Client: The target is a bacterial cytochrome c domain-containing protein.

Target sequence: MSTFNFIGKGLLALSLAASVNLVSADEFTPEDEQRWQQQFMDSVKQGRELWTSSTLGTNGVACAQCHPNAANTHPETYPKFQKQIGKVIPLWEMINWCLRNPLEGVPLAADDPKMIAIQAYVTHERRGVKLEPGKH

Starting minibinder: NLLLELKDENESSQFFVQEVESVLFEYSWEKGKLSRKGLKEFIKIQEKYAYKDDYTKKDFEEIEKEIKEFLEKRGLSFKEFLEALKEERQ

Predicted complex (target, then binder):
Amino acid sequence: MSTFNFIGKGLLALSLAASVNLVSADEFTPEDEQRWQQQFMDSVKQGRELWTSSTLGTNGVACAQCHPNAANTHPETYPKFQKQIGKVIPLWEMINWCLRNPLEGVPLAADDPKMIAIQAYVTHERRGVKLEPGKH
Amino acid sequence: NLLLELKDENESSQFFVQEVESVLFEYSWEKGKLSRKGLKEFIKIQEKYAYKDDYTKKDFEEIEKEIKEFLEKRGLSFKEFLEALKEERQ
């Protein structure tokens, strides 16, 4: 009697083991990956809007007016020695130099969502640019 | 056309022009020769040439002339600018 009950519970426990298998399969789903990619692209879109608008500075100049499509930013080369500053700096510090100087704006903290968005845009816009002429 | 000699045959003319004009901005600023009025003059050059769909030899001649005039007005050398452009593209 109790051995049959254990065998029957064992078969139901196998059904619960199938539930355990579902839990181990859900760490990374295709839906998770799509959501992450959409969140990244949302940040890129915000960065593009900031890059092309005059909202970051006070003098009516936008980043895009000196760096159309993020031209000559070379985000993949950072951190690097930046001659204008005289030391090795990360990308976000160079972006702040541009905010402060040509845009006459206020620097952003490195973890500010606007700074993250600007970096996401510049990095995304300039990915692989040197390799294939006419792809821009 | 000295500017066109620096273009990689594998890059689009639009990409090249955008890079050249962005280097013109940085070169002029680094030399301390870019006033607020000069920045607005630079922006007019950028807007005129940076987004064309096609670039003819005449367009590159005009771009080079505009850059030379921009630099000369500020006491800057076009030849030294070309060396800065080469360095930035390495």

Consultant: All structures and binding effects here are computed, not measured.

Client: The starting design is our first template. What does N10->L do, at a binder loop residue that grazes target E132 and P133?

Consultant: Predicted binding is essentially unchanged, so the template stays. Leucine finds no lasting partner, which suggests its hydrophobic surface goes unused.

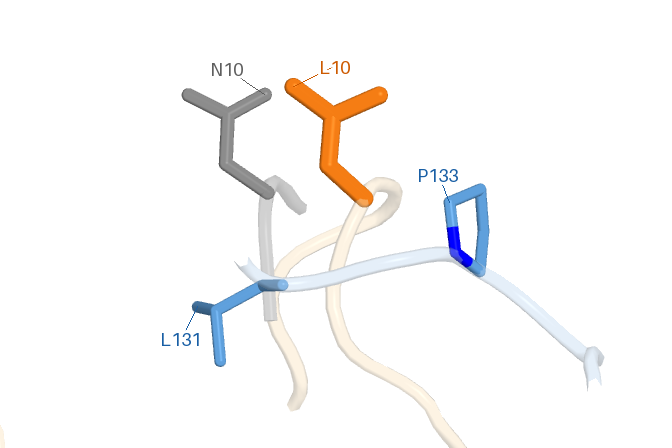
Binder edit N10->L near target L131 and P133, with the old side chain gray, the new one orange and target residues blue. Dashes in these pictures mark polar contacts in a single prediction; the discussion ignores those that don't recur across predictions.

Client: And S12->H/E19->S? Loop residue S12 touches target G134. E19, in helix 1, touches target A71, hydrogen-bonds to N72's backbone and forms a salt bridge with R126.

Consultant: The pair is computed to be unfavorable, with no reliable binding arrangement. Short, neutral serine cannot keep the salt bridge, though histidine may also contribute.

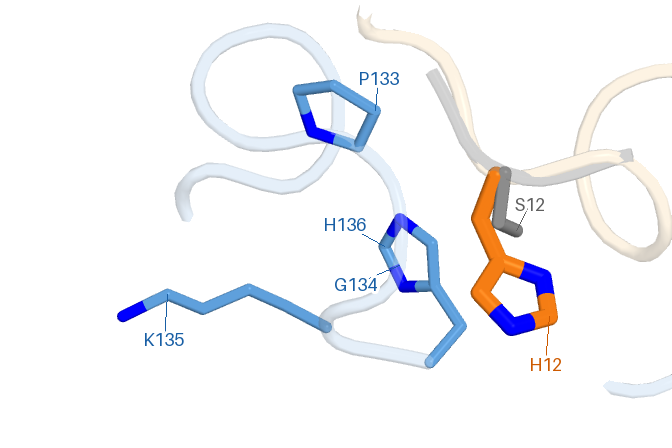
S12->H overlaid on the template's pose, near target P133 through H136.

Client: What about Q18->N, where helix 1 rests against target P68?

Consultant: It is predicted to boost binding greatly and becomes the template. Asparagine keeps that contact and adds a hydrogen bond to target N69, while binder A50 now meets target P68. The shorter side chain probably positions its amide better against this loop.

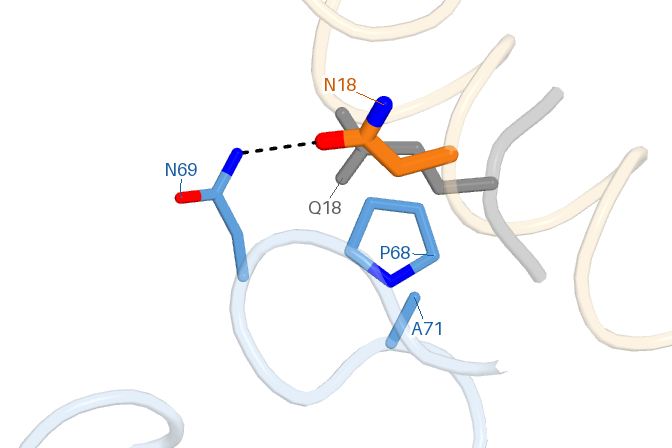
Q18->N beside target P68, N69 and A71.

Client: How does I43->N/E88->R fare? I43, in helix 2, lies against target V61 and Q65; E88, in helix 4, skims target N72 and H74.

Consultant: This variant is expected to be a much weaker binder, and its placement is uncertain. A polar amide may suit isoleucine's site poorly, but the edits cannot be separated.

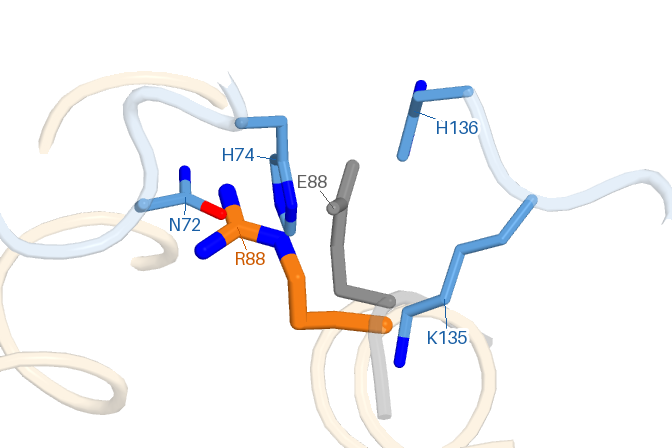
E88->R overlaid on the template's pose, near target N72, H74, K135 and H136.

Client: And E26->D/Q46->S? E26, in helix 1, hydrogen-bonds to target N72. Q46, in helix 2, bonds to the target's A64 backbone and touches Q65 and P68.

Consultant: Together they are computed to be neutral, so neither is kept. D26 retains its bond, and S46 bonds to the target's Q65 backbone. Binder S22, V23 and E88 gain contacts with target H67, N72 and H74, respectively, perhaps merely offsetting glutamine's lost packing.

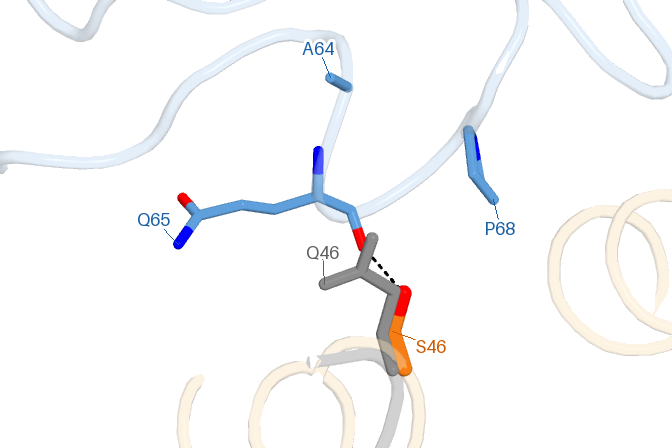
Q46->S beside target A64, Q65 and P68.

Client: What of E19->F, replacing the glutamate that engages target A71, N72 and R126?

Consultant: It is predicted to diminish binding sharply, leaving no trustworthy pose. Phenylalanine supplies neither charge nor a side-chain hydrogen bond. Taken with the serine variant, this suggests the carboxylate matters.

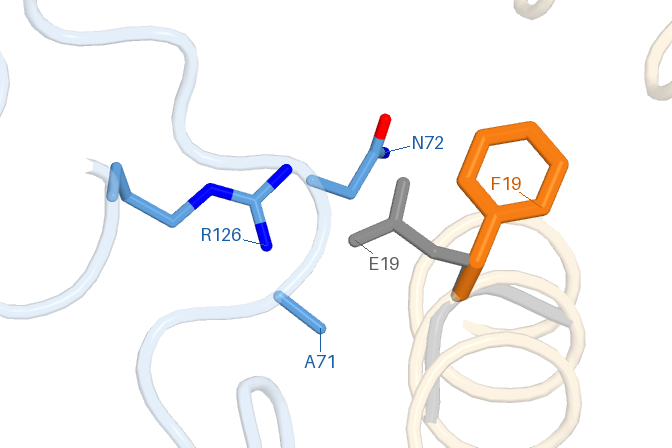
E19->F overlaid on the template's pose, near target A71, N72 and R126.

Client: What happens with I43->V/Q46->S? In helix 2, I43 touches target V61 and Q65, while Q46 contacts target A64, Q65 and P68.

Consultant: The pair is computed to be favorable and joins N18 in the template. V43 touches target Q65, whose backbone bonds to binder S46. Binder S22 and K40 gain hydrogen bonds to the target backbone at A71 and N59, respectively. Smaller side chains may let the helices settle better, though neither edit earns the credit alone.

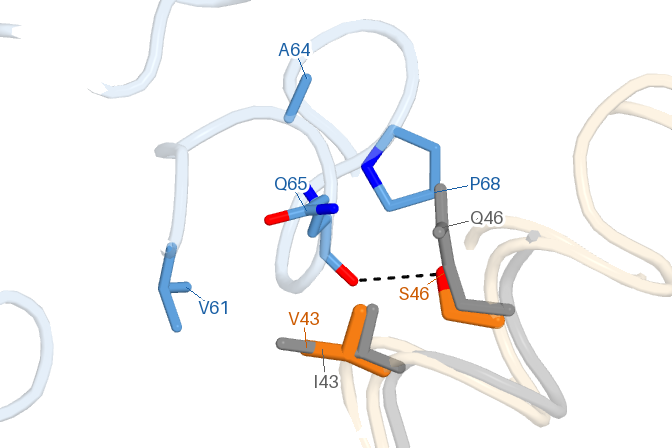
I43->V/Q46->S beside target V61, A64, Q65 and P68.

Client: And E30->Y/A50->F? E30, in helix 1, brushes target Q84; loop residue A50 sits against target P68.

Consultant: A much weaker binder is expected. Y30 reaches target Q84 and W97, and other contacts appear, but F50 has no stable partner and binder E19 loses target A71 and N72. The added bulk may unseat the binder from that loop.

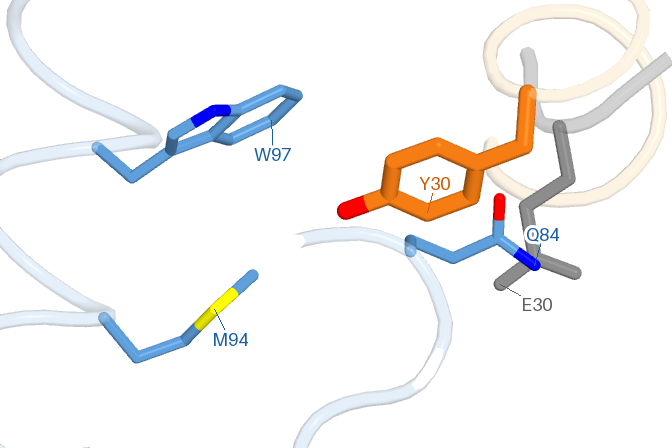
E30->Y near target Q84, M94 and W97.

Client: What about E26->D alone, shortening the side chain that bonds to target N72?

Consultant: On this template it is computed to be unfavorable. The bond survives and binder V43 gains target V61, so the contacts do not explain the decline.

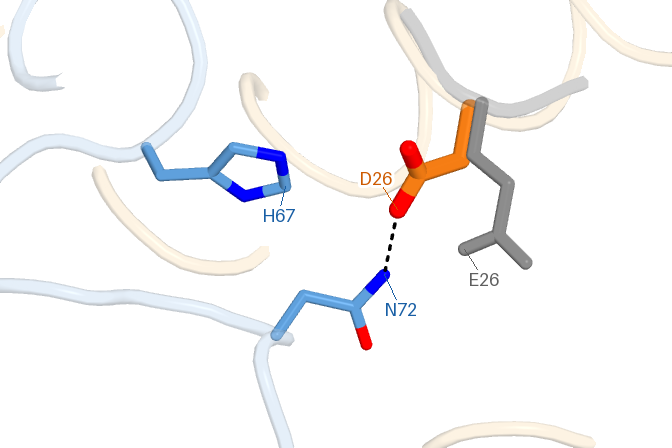
E26->D beside target H67 and N72.

Client: How about N10->T/F15->W? N10 now has no lasting contact, and F15, in helix 1, only grazes target R126.

Consultant: These edits are predicted to diminish binding. T10 stays unengaged, while W15 leans on target R126 and binder E19 loses its hold on target A71, N72 and R126. The larger ring may crowd out the glutamate.

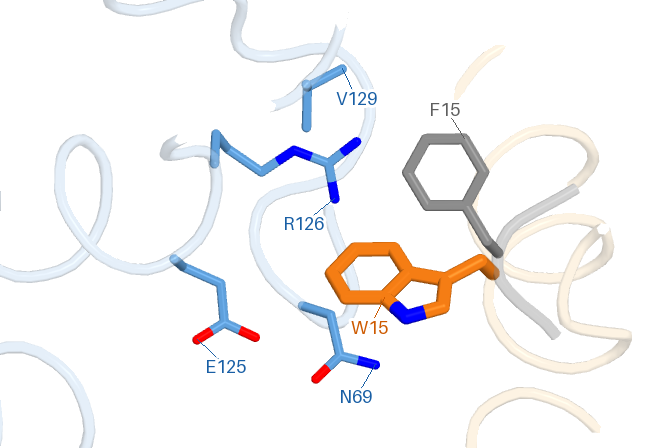
F15->W near target N69, E125, R126 and V129.

Client: And S12->N/L39->R? S12 currently lacks a stable partner; L39, in helix 2, touches target V61.

Consultant: The variant is computed to be strongly unfavorable. N12 remains free, and R39 forms a salt bridge with target E104, but the V61 contact goes, as does binder K40's bond to target N59. The new charge pair seemingly cannot repay those losses.

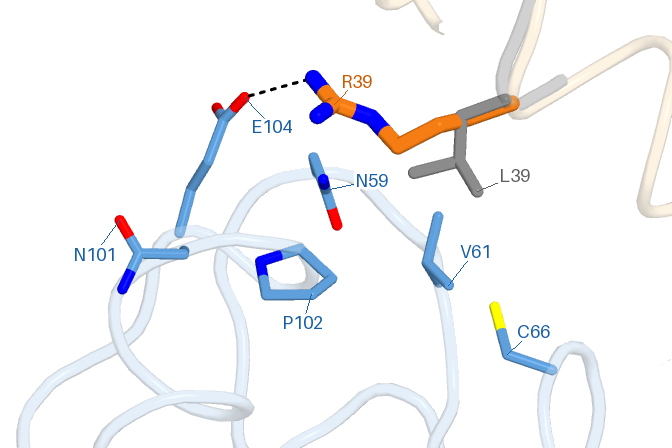
L39->R near target N59, V61 and E104.

Client: What does W29->A/K40->I do? W29, in helix 1, nestles against target W97, N101 and P102; K40, in helix 2, bonds to the target's N59 backbone.

Consultant: It is expected to be a far weaker binder, with no dependable pose. Losing the broad aromatic surface, the hydrogen bond or both could be responsible.

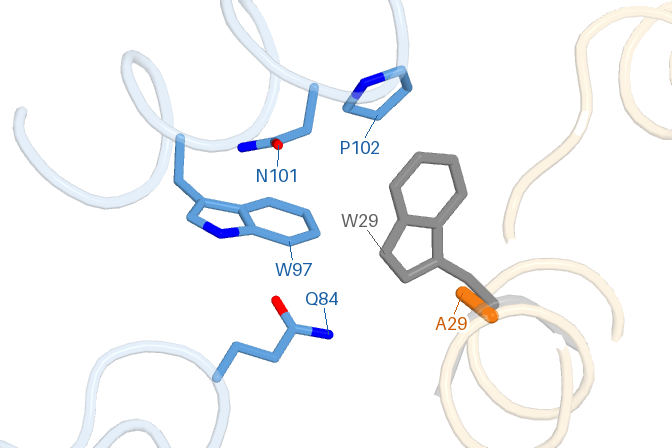
W29->A overlaid on the template's pose, near target Q84, W97, N101 and P102.

Client: And F15->V/E88->K? F15 lightly touches target R126, as E88 does target N72 and H74.

Consultant: The pair is predicted to diminish binding greatly. The binder shifts, V15 holds no contact, and K88 just brushes target N72. Ring loss or charge reversal might cause the shift, but such faint contacts explain little.

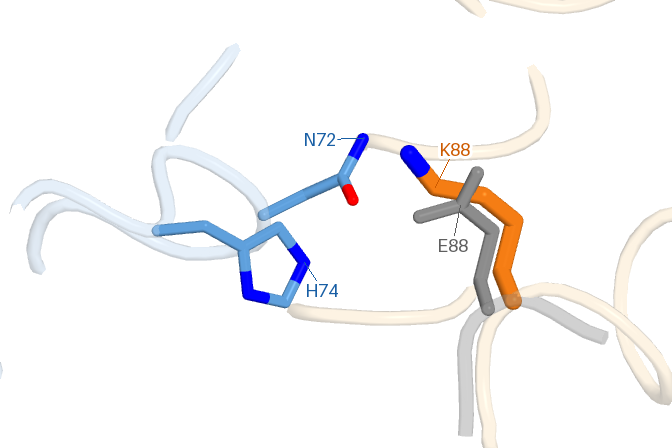
E88->K near target N72 and H74.

Client: What about N10->Y, at the loop position with no regular target partner?

Consultant: It is computed to be highly unfavorable. Tyrosine also finds no partner, and binder Y51 gains a bond to the target's A64 backbone. Neither observation accounts for the result.

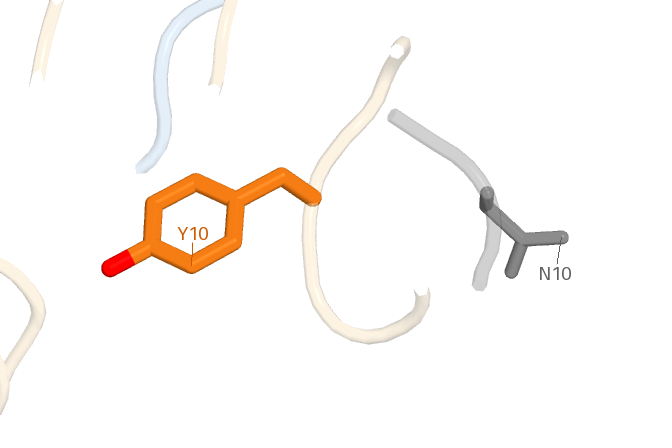
N10->Y with the template overlaid on the variant's pose and no target residue close enough to draw.

Client: How does E47->L fare, where helix 2 hydrogen-bonds to target Q65?

Consultant: A far weaker binder is expected, and it cannot be placed reliably. Leucine's side chain cannot accept that hydrogen bond, a plausible cause.

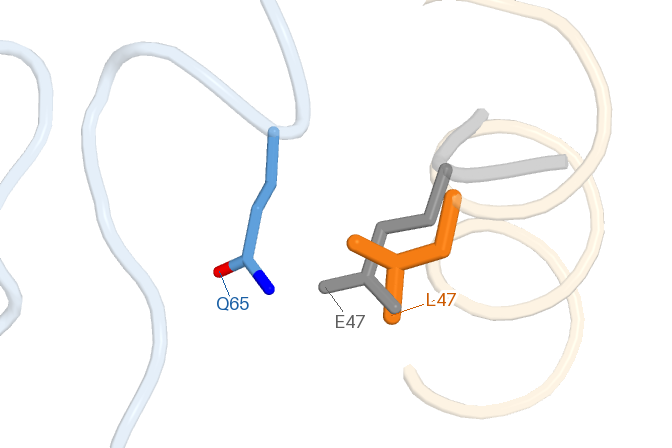
E47->L beside target Q65.

Client: And W29->H, changing the ring that meets target W97, N101 and P102?

Consultant: This is predicted to diminish binding severely. Histidine touches only W97, and binder K40 loses its bond to target N59. The smaller, more polar ring probably cannot span the patch, consistent with the alanine variant.

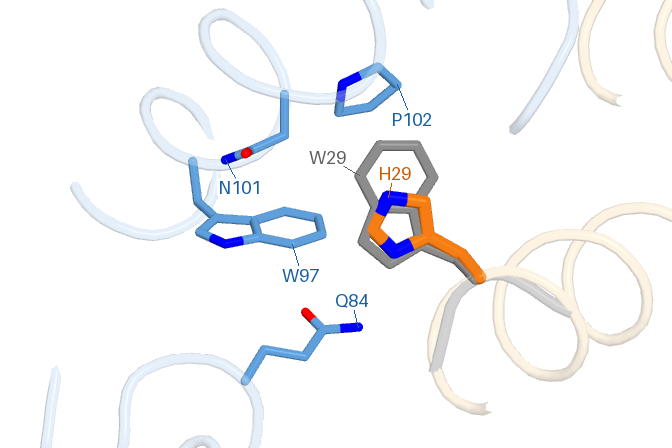
W29->H near target Q84, W97, N101 and P102.

Client: What of F15->E/K58->E? F15 skims target R126, while K58, in helix 3, has no persistent target contact.

Consultant: The combination is computed to be very unfavorable. Neither new glutamate engages the target, and binder E19 loses target A71, N72 and R126. Nearby negative charge may disturb E19, although K58->E could contribute too.

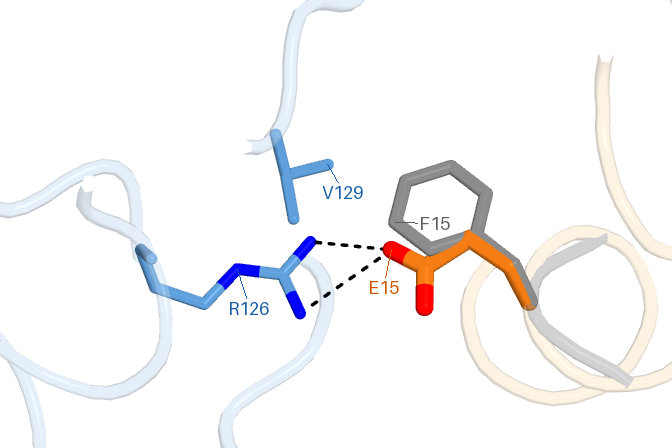
F15->E near target R126 and V129.

Client: And F42->M, where helix 2 presses against target C66?

Consultant: It is expected to be a weaker binder. Methionine makes no sustained contact, and binder E19 loses target A71. A flexible chain likely fills this space less well than a rigid ring.

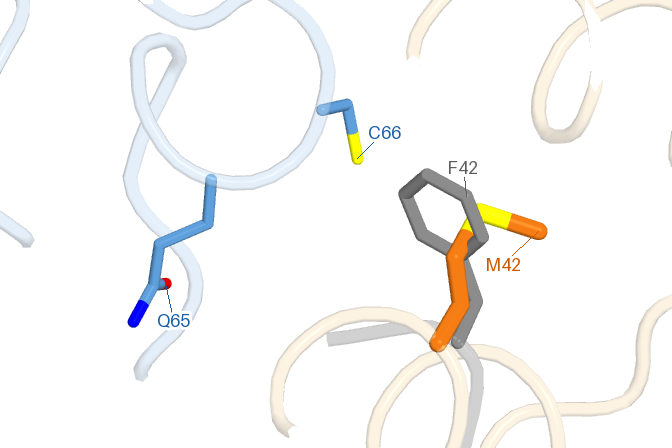
F42->M beside target Q65 and C66.

Client: Which design comes out best overall?

Consultant: The template carrying Q18->N/I43->V/Q46->S, which has a confidently modelled interface and is expected to be a much stronger binder than the start.

Final sequence: NLLLELKDENESSQFFVNEVESVLFEYSWEKGKLSRKGLKEFVKISEKYAYKDDYTKKDFEEIEKEIKEFLEKRGLSFKEFLEALKEERQ

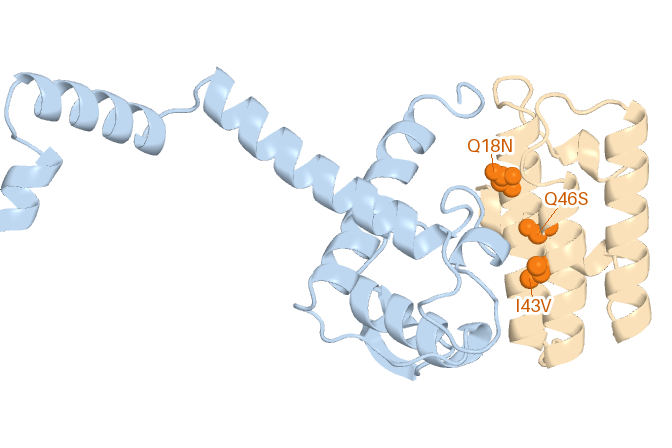
The final complex, with the target pale blue, the binder pale orange and the side chains from Q18->N/I43->V/Q46->S as orange spheres.

Client: So what does this target want from a binder?

Consultant: On binder helix 1, the predictions favor a short amide at 18 for target P68 and N69, glutamate at 19 for target N72 and R126, and tryptophan at 29 across target W97, N101 and P102. Glutamate is preferred to aspartate at 26. On helix 2, they favor phenylalanine at 42 against target C66, compact valine and serine together at 43 and 46, glutamate at 47 for target Q65, and probably leucine at 39 against target V61. Binder S22, F25, R36, K40, A50 and Y51 also line the interface, though no variant isolates their roles.

The predictions argue against replacing the binder's bonding glutamates with hydrophobic residues, shrinking its aromatic contacts or putting tyrosine at 10. They also disfavor every variant that replaces F15, and those that gain new contacts while giving up E19's.